The target was a MerR family transcriptional regulator from Halomonas.

Target sequence (residues cited without a prefix): MSEERFTLDDVIRAGGCPAGIRRWFTARGDDLPPGVELRSFLREGITLDQARACRDGFVDRAIRLKETRHGR

Starting antibody Fv (heavy chain H: and light chain L:, each numbered sequentially): VH: QVQLQQSGAELVRAGSSVKMSCKASGYTITRSEINWVKQRPGQGLEWIGYINTRYGITSYNEKFKGKTTLTVDRSSSTAYMQLRSLTSEDAAVYFCARQPLPINYRRNIRPISWGQGTTLTVSS VL: DIQMTQTTSSLSASLGDRVTISCRASQDVGDKLNWYQQKPDGTVKLLIYYASNLESGVPSRFSGSGSGTDYSLTISNLEHEDIATYFCQQDYSDSATFGGGTKLEIK

The two are predicted to dock like this:
């Protein structure tokens, strides 16, 4: 069973704009949890625990949307 | 398996621009990280930047911001690098290298394939 | 930017020897360190990814080790095909930087 990861596709499905992702990472800077880096996020995503640790309202809503879609 | 075929050698006047290509065969380029690397004669490898072809997102070595533009044409499975305002410092071999991205974002380690390089000569 | 230093620029060894090539990062790169081989004809291929993982199709006489800021590539039982330049490259940051390379020659 593969680990479920949070990806830029999840952001897009939740209504986010991919064009702003670099700015989002830059604005958060050192506030991001360990292992949350733009390049690795774009390549392989981050774990759900890492995503929740960002403490971002939009990210939290995108996770809930993702969990609803998988539950169906 | 993916082969990367780079465009042929270029001889270009100083001050002008050049656009090189890196074409993936056998598969679409739509889920790749394409990196570009510079190597001057007798010297090491210098990273220029990447384009994530799934999302169209780029990142550049600060040294190459303003010098370089990375693009992709998904319909032809071709990545491009444009260099502008050429000087003798730009004469080098340029490589593209592809890392495929996971289909389901499962954590997979994927092989990196390198193109054969494009030689750029700059005339005064 | 993270600077990658390979202090040995060239290295000579005999067939069958074991050689070790060093790479130092200016900061901890979390084991996201790759090794590449560039043959004399200019072709480049991946040997080792994430410090110690052998890429598919690469002979088992190649191995990688290290952590933090200090990393090594070891080649056992040298063969003629190993004549090449070896580069480390950090894959930790959004920018990927290479070491200066270590040219391996066979006596």
């Amino acid at each position: 069973m593969s680990e479920e990861r949070f990806t830029l596709d999840d952001v897009i499905r939740a209504g986010g704009c991919p064009a702003g992702i670099r700015r989002w990472f830059t604005a958060r800077g050192d506030d991001l949890p360990p292992g949350v880096e733009l390049r690795s996020f774009l390549r392989e995503g981050i774990t759900l625990d890492q995503a929740r640790a960002c403490r971002d309202g939009f990210v939290d809503r995108a996770i809930r949307l993702k969990e609803t879609r998988h539950g169906r | 398996q993916v082969q990367l075929q780079q465009s042929g050698a270029e001889l270009v006047r100083a001050g002008s621009s050049v656009k090189m290509s890196c074409k993936a065969s056998g598969y679409t380029i739509t889920r790749s990280e394409i990196n570009w690397v510079k190597q001057r004669p007798g010297q090491g490898l210098e990273w220029i930047g990447y384009i994530n072809t799934r999302y169209g997102i780029t990142s550049y070595n600060e040294k190459f911001k303003g010098k370089t533009t990375l693009t992709v044409d998904r319909s032809s499975s071709t990545a491009y690098m444009q260099l502008r305002s050429l000087t003798s410092e730009d004469a080098a071999v340029y490589f593209c290298a592809r890392q495929p991205l996971p289909i389901n974002y499962r954590r997979n380690i994927r092989p990196i394939s390198w193109g054969q390089g494009t030689t750029l000569t700059v005339s005064s | 930017d993270i600077q990658m230093t390979q202090t040995t620029s060239s290295l000579s060894a005999s067939l069958g020897d074991r050689v070790t090539i060093s790479c130092r990062a200016s900061q901890d790169v979390g084991d996201k360190l790759n090794w590449y081989q560039q043959k004399p004809d200019g072709t480049v291929k991946l040997l080792i990814y994430y410090a110690s993982n052998l890429e598919s199709g690469v002979p088992s006489r190649f191995s990688g080790s290290g952590s933090g800021t200090d990393y090594s590539l070891t080649i056992s039982n040298l063969e003629h095909e190993d004549i090449a330049t070896y580069f480390c490259q950090q894959d930790y940051s959004d920018s990927a930087t290479f070491g200066g390379g270590t040219k391996l020659e066979i006596k």

Every structure and outcome described here was predicted, and none was measured.

The first mutant was H:Y105R/L:D91M. H:Tyr105 lay against target Thr7 and Glu44, and L:Asp91 formed salt bridges with target Arg39 and Arg43. Predicted affinity stayed about the same, so the starting design remained the baseline. The new arginine only grazed Glu3, and the methionine barely reached the two target arginines. New hydrogen bonds elsewhere, to Asp9 and Arg39, may have offset the lost contacts.

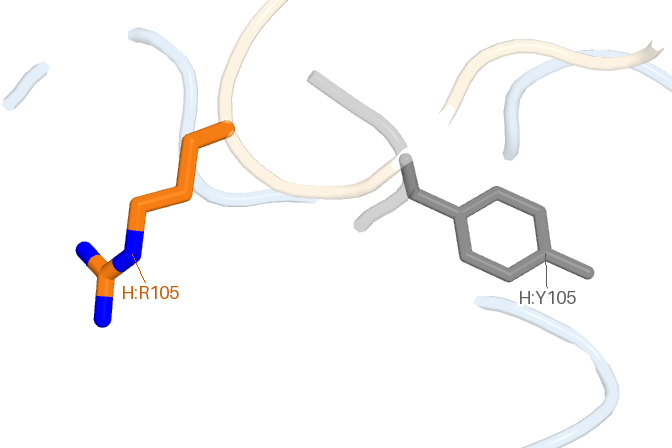
H:Y105R, with the old binder laid onto the new pose; close-ups show old side chains in gray, new ones in orange and any target residues in blue. Here and below, any dashes link polar atoms that lie close in one sampled model; the text counts only contacts that most of the models share.

In H:P102L/L:G30R, the original CDR-H3 proline brushed Arg43, while the CDR-L1 glycine had no lasting target contact. Predicted affinity increased, and this mutant became the baseline. H:Leu102 made a backbone-to-backbone hydrogen bond with Arg43, H:Ile103 settled against Thr7, and L:Asp91 added a backbone hydrogen bond to Arg43. Proline restricts the main chain and lacks an amide hydrogen, so replacing it may have let the loop fit better. L:Arg30 found no partner, though its effect was not tested separately.

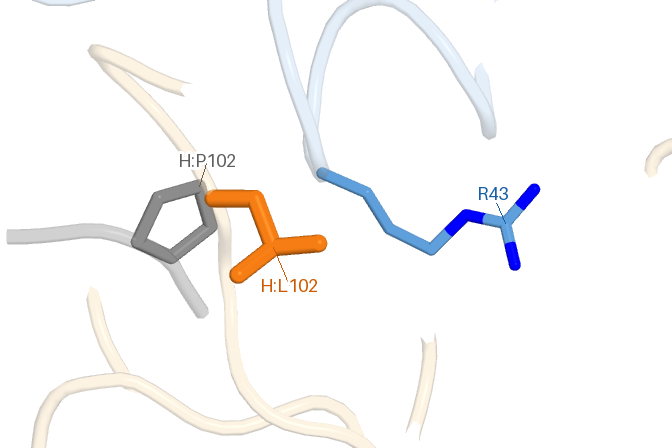
H:P102L beside target Arg43.

H:Y55D/L:D91F replaced the CDR-H2 tyrosine, which rested on Leu8, Asp9, Ile12 and Leu42 and hydrogen-bonded to Asp9, along with the aspartate paired with Arg39 and Arg43. By the model, this mutant was far less likely to bind, and it was dropped. No reliable pose emerged. Since L:Asp91 had been replaced earlier without a net penalty, one plausible cause was the negative charge placed beside Asp9 and a hydrophobic patch, although the bulky phenylalanine may also have mattered.

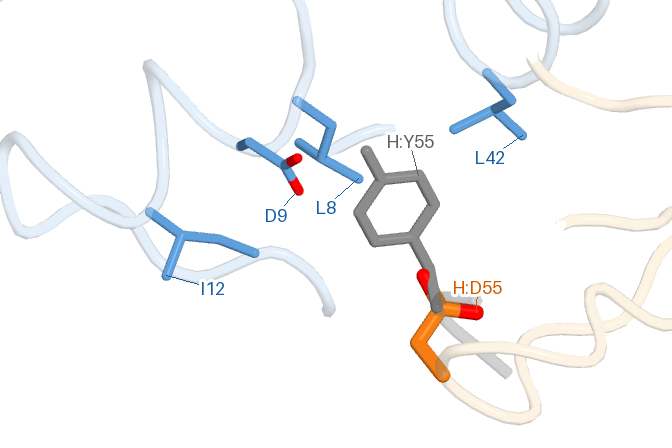
H:Y55D laid onto the earlier design's pose, with target Leu8, Asp9, Ile12 and Leu42.

Next came H:T58S/H:N108R/L:A96S. H:Thr58 hydrogen-bonded to Arg22 through its backbone, while H:Asn108 and L:Ala96 only skimmed Glu44 and Arg39, respectively. The combination was computed to be favorable and was carried forward as the baseline. H:Ser58 kept the backbone bond, H:Arg108 made no stable contact, and L:Ser96 gained a hydrogen bond to Arg39. That small hydroxyl offered the most direct explanation, but the three changes were not separated.

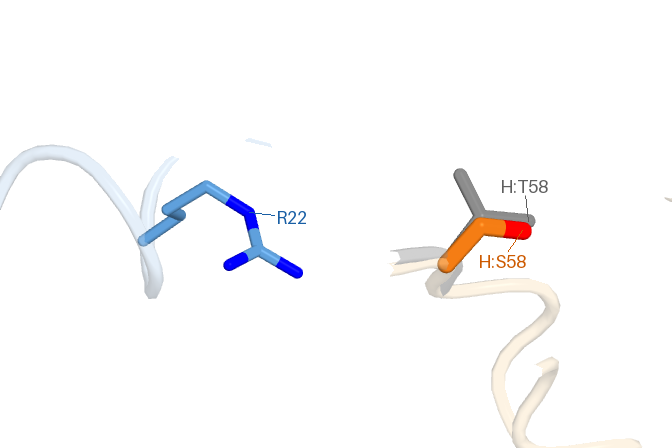
H:T58S beside target Arg22.

H:Y55F/H:R110K altered the tyrosine that now hydrogen-bonded to both the side chain and backbone of Asp9, plus an arginine with no regular target partner. Predicted affinity decreased, and the baseline was kept. H:Phe55 still covered Leu8, Asp9 and Ile12, but without a hydroxyl it lost the hydrogen bonds. H:Lys110 also brought a positive charge close to Arg43. Either the missing bonds or that repulsion could have caused the decline.

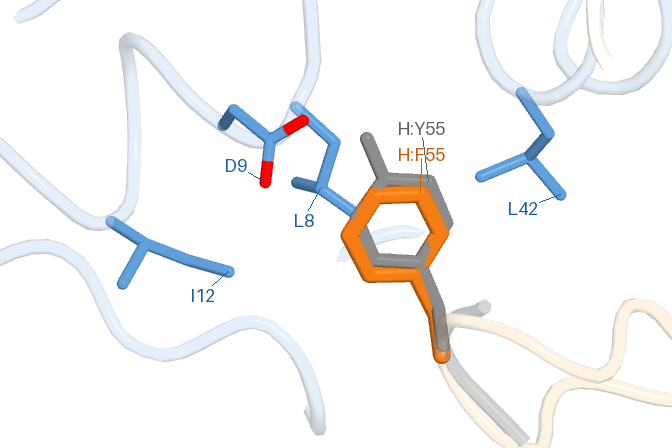
H:Y55F with target Leu8, Asp9, Ile12 and Leu42.

H:R106K/H:R107K exchanged two CDR-H3 arginines, neither of which held on to the target. The pair was computed to be neutral and was not adopted. H:Lys106 just reached Ser2, and H:Lys107 remained unengaged. Keeping the same charge at these peripheral positions probably left the interface much as it was.

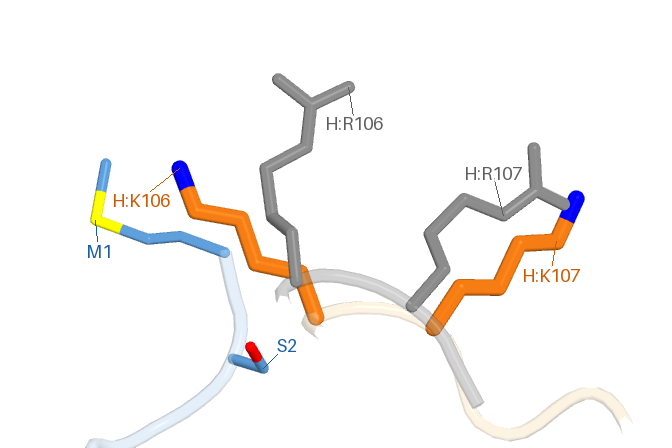
H:R106K/H:R107K with target Met1 and Ser2.

H:R106K/L:E55K combined one of those changes with a charge reversal in CDR-L2, where the glutamate also lacked a lasting contact. This mutant was about as likely to bind as the baseline, by the model, and was set aside. Neither lysine engaged the target, suggesting that even a reversed charge mattered little outside the contact surface.

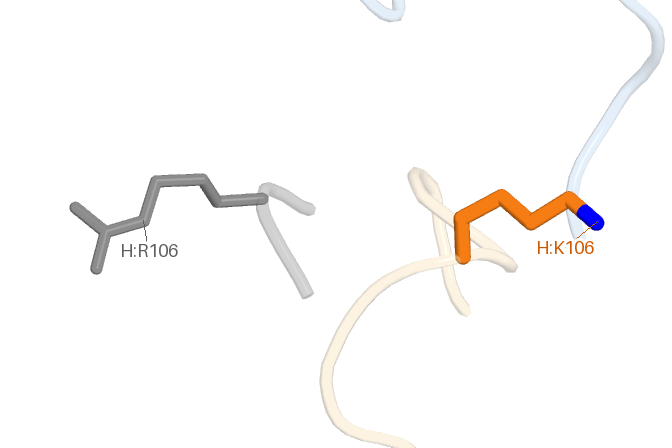
H:R106K, with the old binder laid onto the new pose.

In H:Q99T/H:R106K/H:R107K, the two unengaged arginines were replaced together with a CDR-H3 glutamine that hydrogen-bonded to Arg43. Predicted affinity was essentially unchanged, and the baseline stood. The shorter H:Thr99 made only glancing contact with Arg43. Because the lysine pair had been neutral alone, the glutamine's hydrogen bond appeared dispensable.

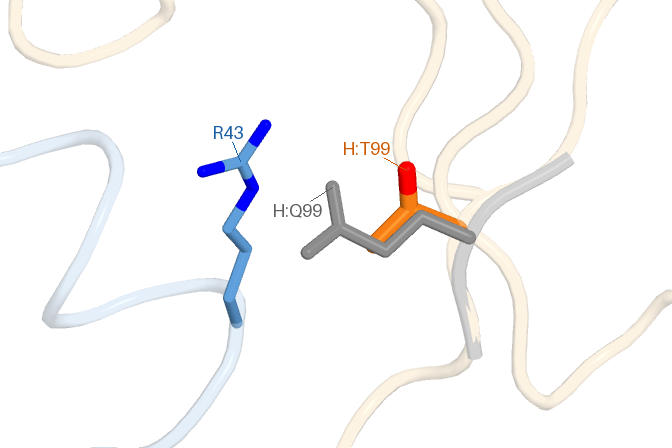
H:Q99T beside target Arg43.

H:Y55H/H:L101F changed the tyrosine lying over Leu8, Asp9 and Ile12 and a CDR-H3 leucine that leaned on Arg43. These changes were expected to reduce affinity greatly and were discarded. H:His55 still met Leu8 and Ile12 and hydrogen-bonded to the Asp9 side chain, but lost the packing and backbone bond with Asp9. H:Phe101 stayed against Arg43, while H:Asn52 lost its hydrogen bond to the Leu42 backbone. A smaller, more polar ring at one site and extra bulk at the other may have disturbed the fit.

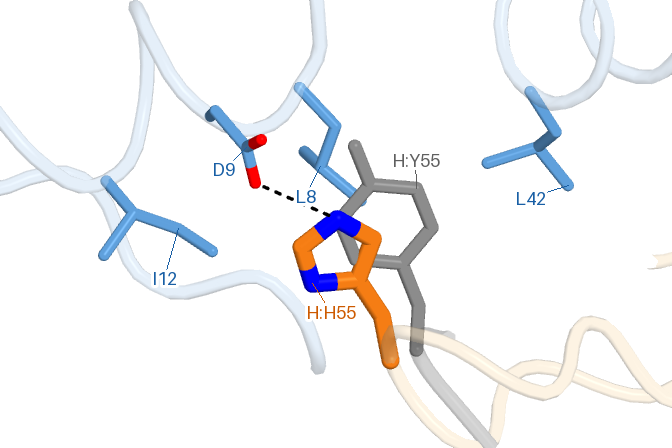
H:Y55H with target Leu8, Asp9, Ile12 and Leu42.

H:N52E/H:R54K/H:R108N involved the CDR-H2 asparagine bonded to the Leu42 backbone, a nearby arginine paired with Asp9, and a CDR-H3 arginine without a partner. The set was computed to be unfavorable and was not kept. H:Lys54 preserved the salt bridge, but neither H:Glu52 nor H:Asn108 engaged the target, and H:Tyr55 lost its bond to the Asp9 backbone. The lost hydrogen bonds may have outweighed gains elsewhere, including a salt bridge from H:Arg31 to Asp9.

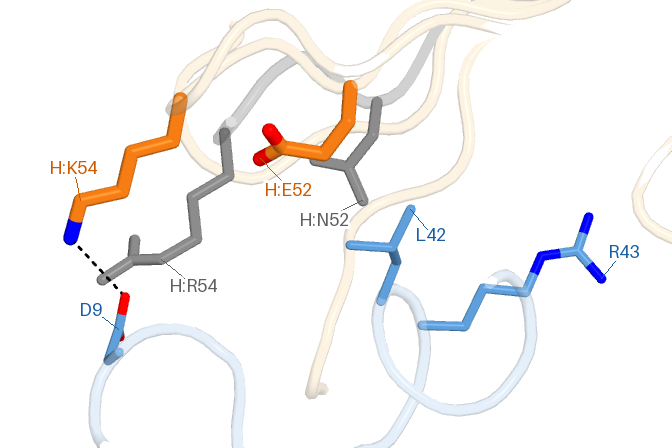
H:N52E/H:R54K with target Asp9, Leu42 and Arg43.

In H:Q99E/H:L102Y/L:S96E, the original glutamine side chain and leucine backbone hydrogen-bonded to Arg43, and the serine to Arg39. The model rated this mutant less likely to bind, so the baseline remained. H:Glu99 formed a salt bridge with Arg43, L:Glu96 paired with both Arg39 and Arg43, and H:Tyr102 kept the backbone bond while reaching Glu44. H:Ile103 lost contact with Thr7. These contacts did not readily explain the result, though stripping water from added carboxylates in an already acidic site could have been costly.

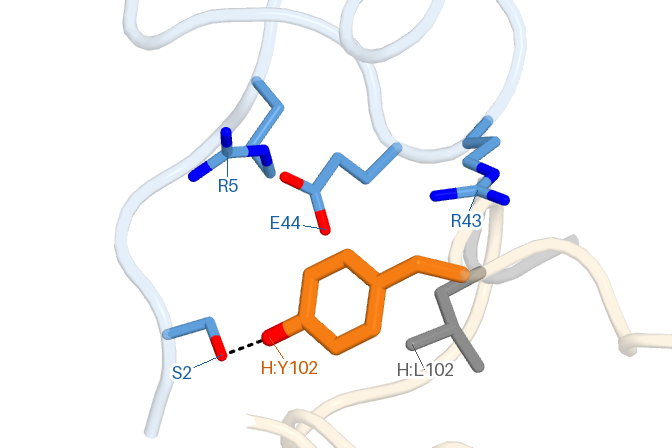
H:L102Y with target Ser2, Arg5, Arg43 and Glu44.

H:S58I/L:S95N/L:S96A replaced three serines: the first bonded to Arg22 through its backbone, the second grazed Arg39, and the third hydrogen-bonded to Arg39. Predicted affinity fell, and the changes were dropped. H:Ile58 retained the backbone bond, L:Asn95 had no stable contact, and L:Ala96 could only brush Arg39. Hydrogen bonds from L:Tyr92 to Glu37, L:Ser93 to Arg39 and H:Tyr55 to the Asp9 backbone also disappeared. This was consistent with a useful role for L:Ser96, without isolating it.

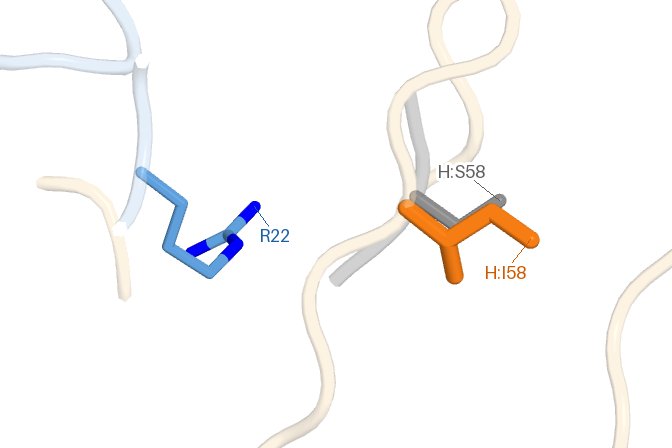
H:S58I beside target Arg22.

H:N52D/L:D91S/L:Y92R changed the asparagine bonded to Leu42, the aspartate paired with Arg43, and a CDR-L3 tyrosine that lay against Glu37 and hydrogen-bonded to it. The combination was expected to reduce affinity and was left behind. L:Arg92 gained a salt bridge with Glu37, but L:Ser91 kept only the backbone bond to Arg43, and H:Asp52 let go of Leu42. Unlike asparagine, a charged aspartate cannot donate a side-chain hydrogen bond, which may explain why it lost this contact just as glutamate had.

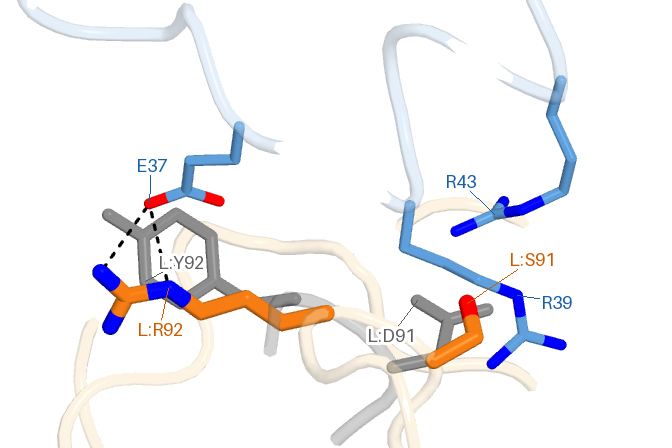
L:D91S/L:Y92R with target Glu37, Arg39 and Arg43.

H:N52L/H:I57V/H:I103H altered two CDR-H2 residues that held Leu42 and a CDR-H3 isoleucine nestled against Thr7, Arg43 and Glu44. Predicted affinity decreased sharply, leaving the baseline in place. H:Leu52 touched Leu42 without a hydrogen bond, H:Val57 met Pro18 instead, and H:His103 only skimmed Thr7 and Asp9. Hydrogen bonds from H:Asn35 and L:Ser96 to Arg39 were also lost, suggesting that the altered shapes had shifted the wider interface.

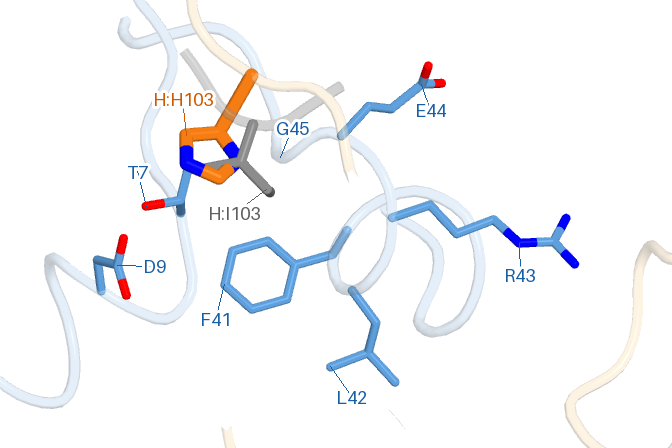
H:I103H with target Thr7, Asp9, Leu42, Arg43, Glu44 and their neighbors.

H:I34M/L:D31N changed residues in CDR-H1 and CDR-L1 that had no persistent target contact. It was expected to leave affinity about the same and was not carried forward. Neither replacement engaged the target, which probably explained the lack of effect.

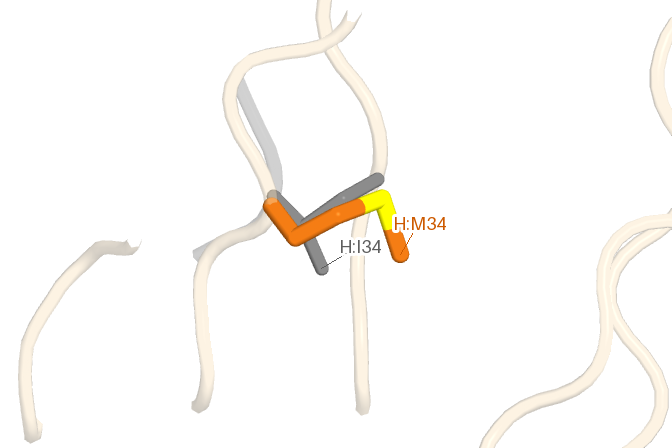
The site of H:I34M.

In H:E33Y/H:I57E/L:S93K, the original CDR-H1 glutamate formed salt bridges with Arg39 and Arg43, the isoleucine rested on Leu42, and the serine backbone bonded to Arg39. The mutant was computed to be strongly unfavorable and was rejected. Its pose was too uncertain for contacts to be assigned. Removing a partner of both arginines, placing a charge beside hydrophobic Leu42 and adding a lysine near Arg39 could each have contributed.

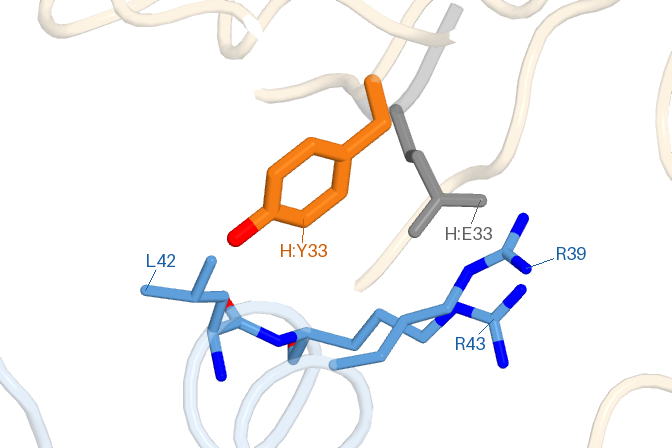
H:E33Y laid onto the earlier design's pose, with target Arg39, Leu42 and Arg43.

The best design overall carried H:T58S/H:P102L/H:N108R/L:G30R/L:A96S. By the model, it was far more likely to bind than the starting antibody, and its interface was predicted with moderate confidence.

Final sequence: VH: QVQLQQSGAELVRAGSSVKMSCKASGYTITRSEINWVKQRPGQGLEWIGYINTRYGISSYNEKFKGKTTLTVDRSSSTAYMQLRSLTSEDAAVYFCARQPLLINYRRRIRPISWGQGTTLTVSS VL: DIQMTQTTSSLSASLGDRVTISCRASQDVRDKLNWYQQKPDGTVKLLIYYASNLESGVPSRFSGSGSGTDYSLTISNLEHEDIATYFCQQDYSDSSTFGGGTKLEIK

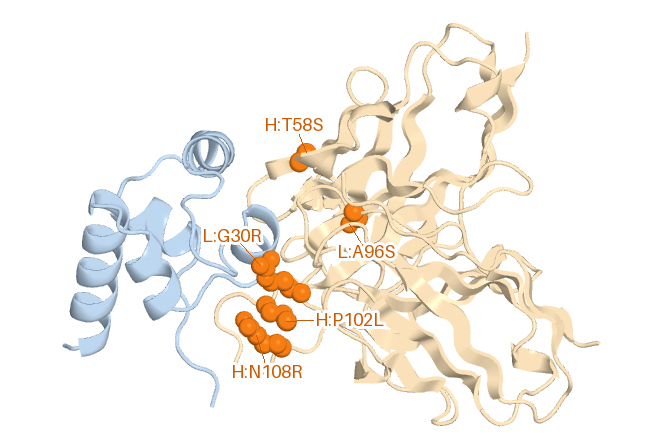
The final complex, with the target in pale blue, the binder in pale orange and side chains that differ from the start as orange spheres.

The predictions favored a binder that surrounded target Arg39 and Arg43 with both acids and neutral hydrogen-bonding groups. H:Glu33 and L:Asp91 supplied the charge, H:Asn35 and L:Ser96 the polar side chains, and H:Leu102 a backbone bond that proline had not made. Along Thr7, Leu8, Ile12 and Leu42, the preferred design offered aliphatic H:Ile57 and H:Ile103, a hydrogen-bond donor at H:Asn52, and H:Tyr55, with a ring for packing and a hydroxyl for Asp9. H:Arg54, L:Asp94 and L:Tyr92 complemented Asp9, Arg22 and Glu37, respectively.

Because every mutant combined changes, these single-position preferences remained inferences. The predictions argued against replacing H:Tyr55 or H:Asn52, putting charges against the hydrophobic residues, and crowding more acids around the two arginines. They favored preserving close packing and backbone hydrogen bonds over simply adding salt bridges.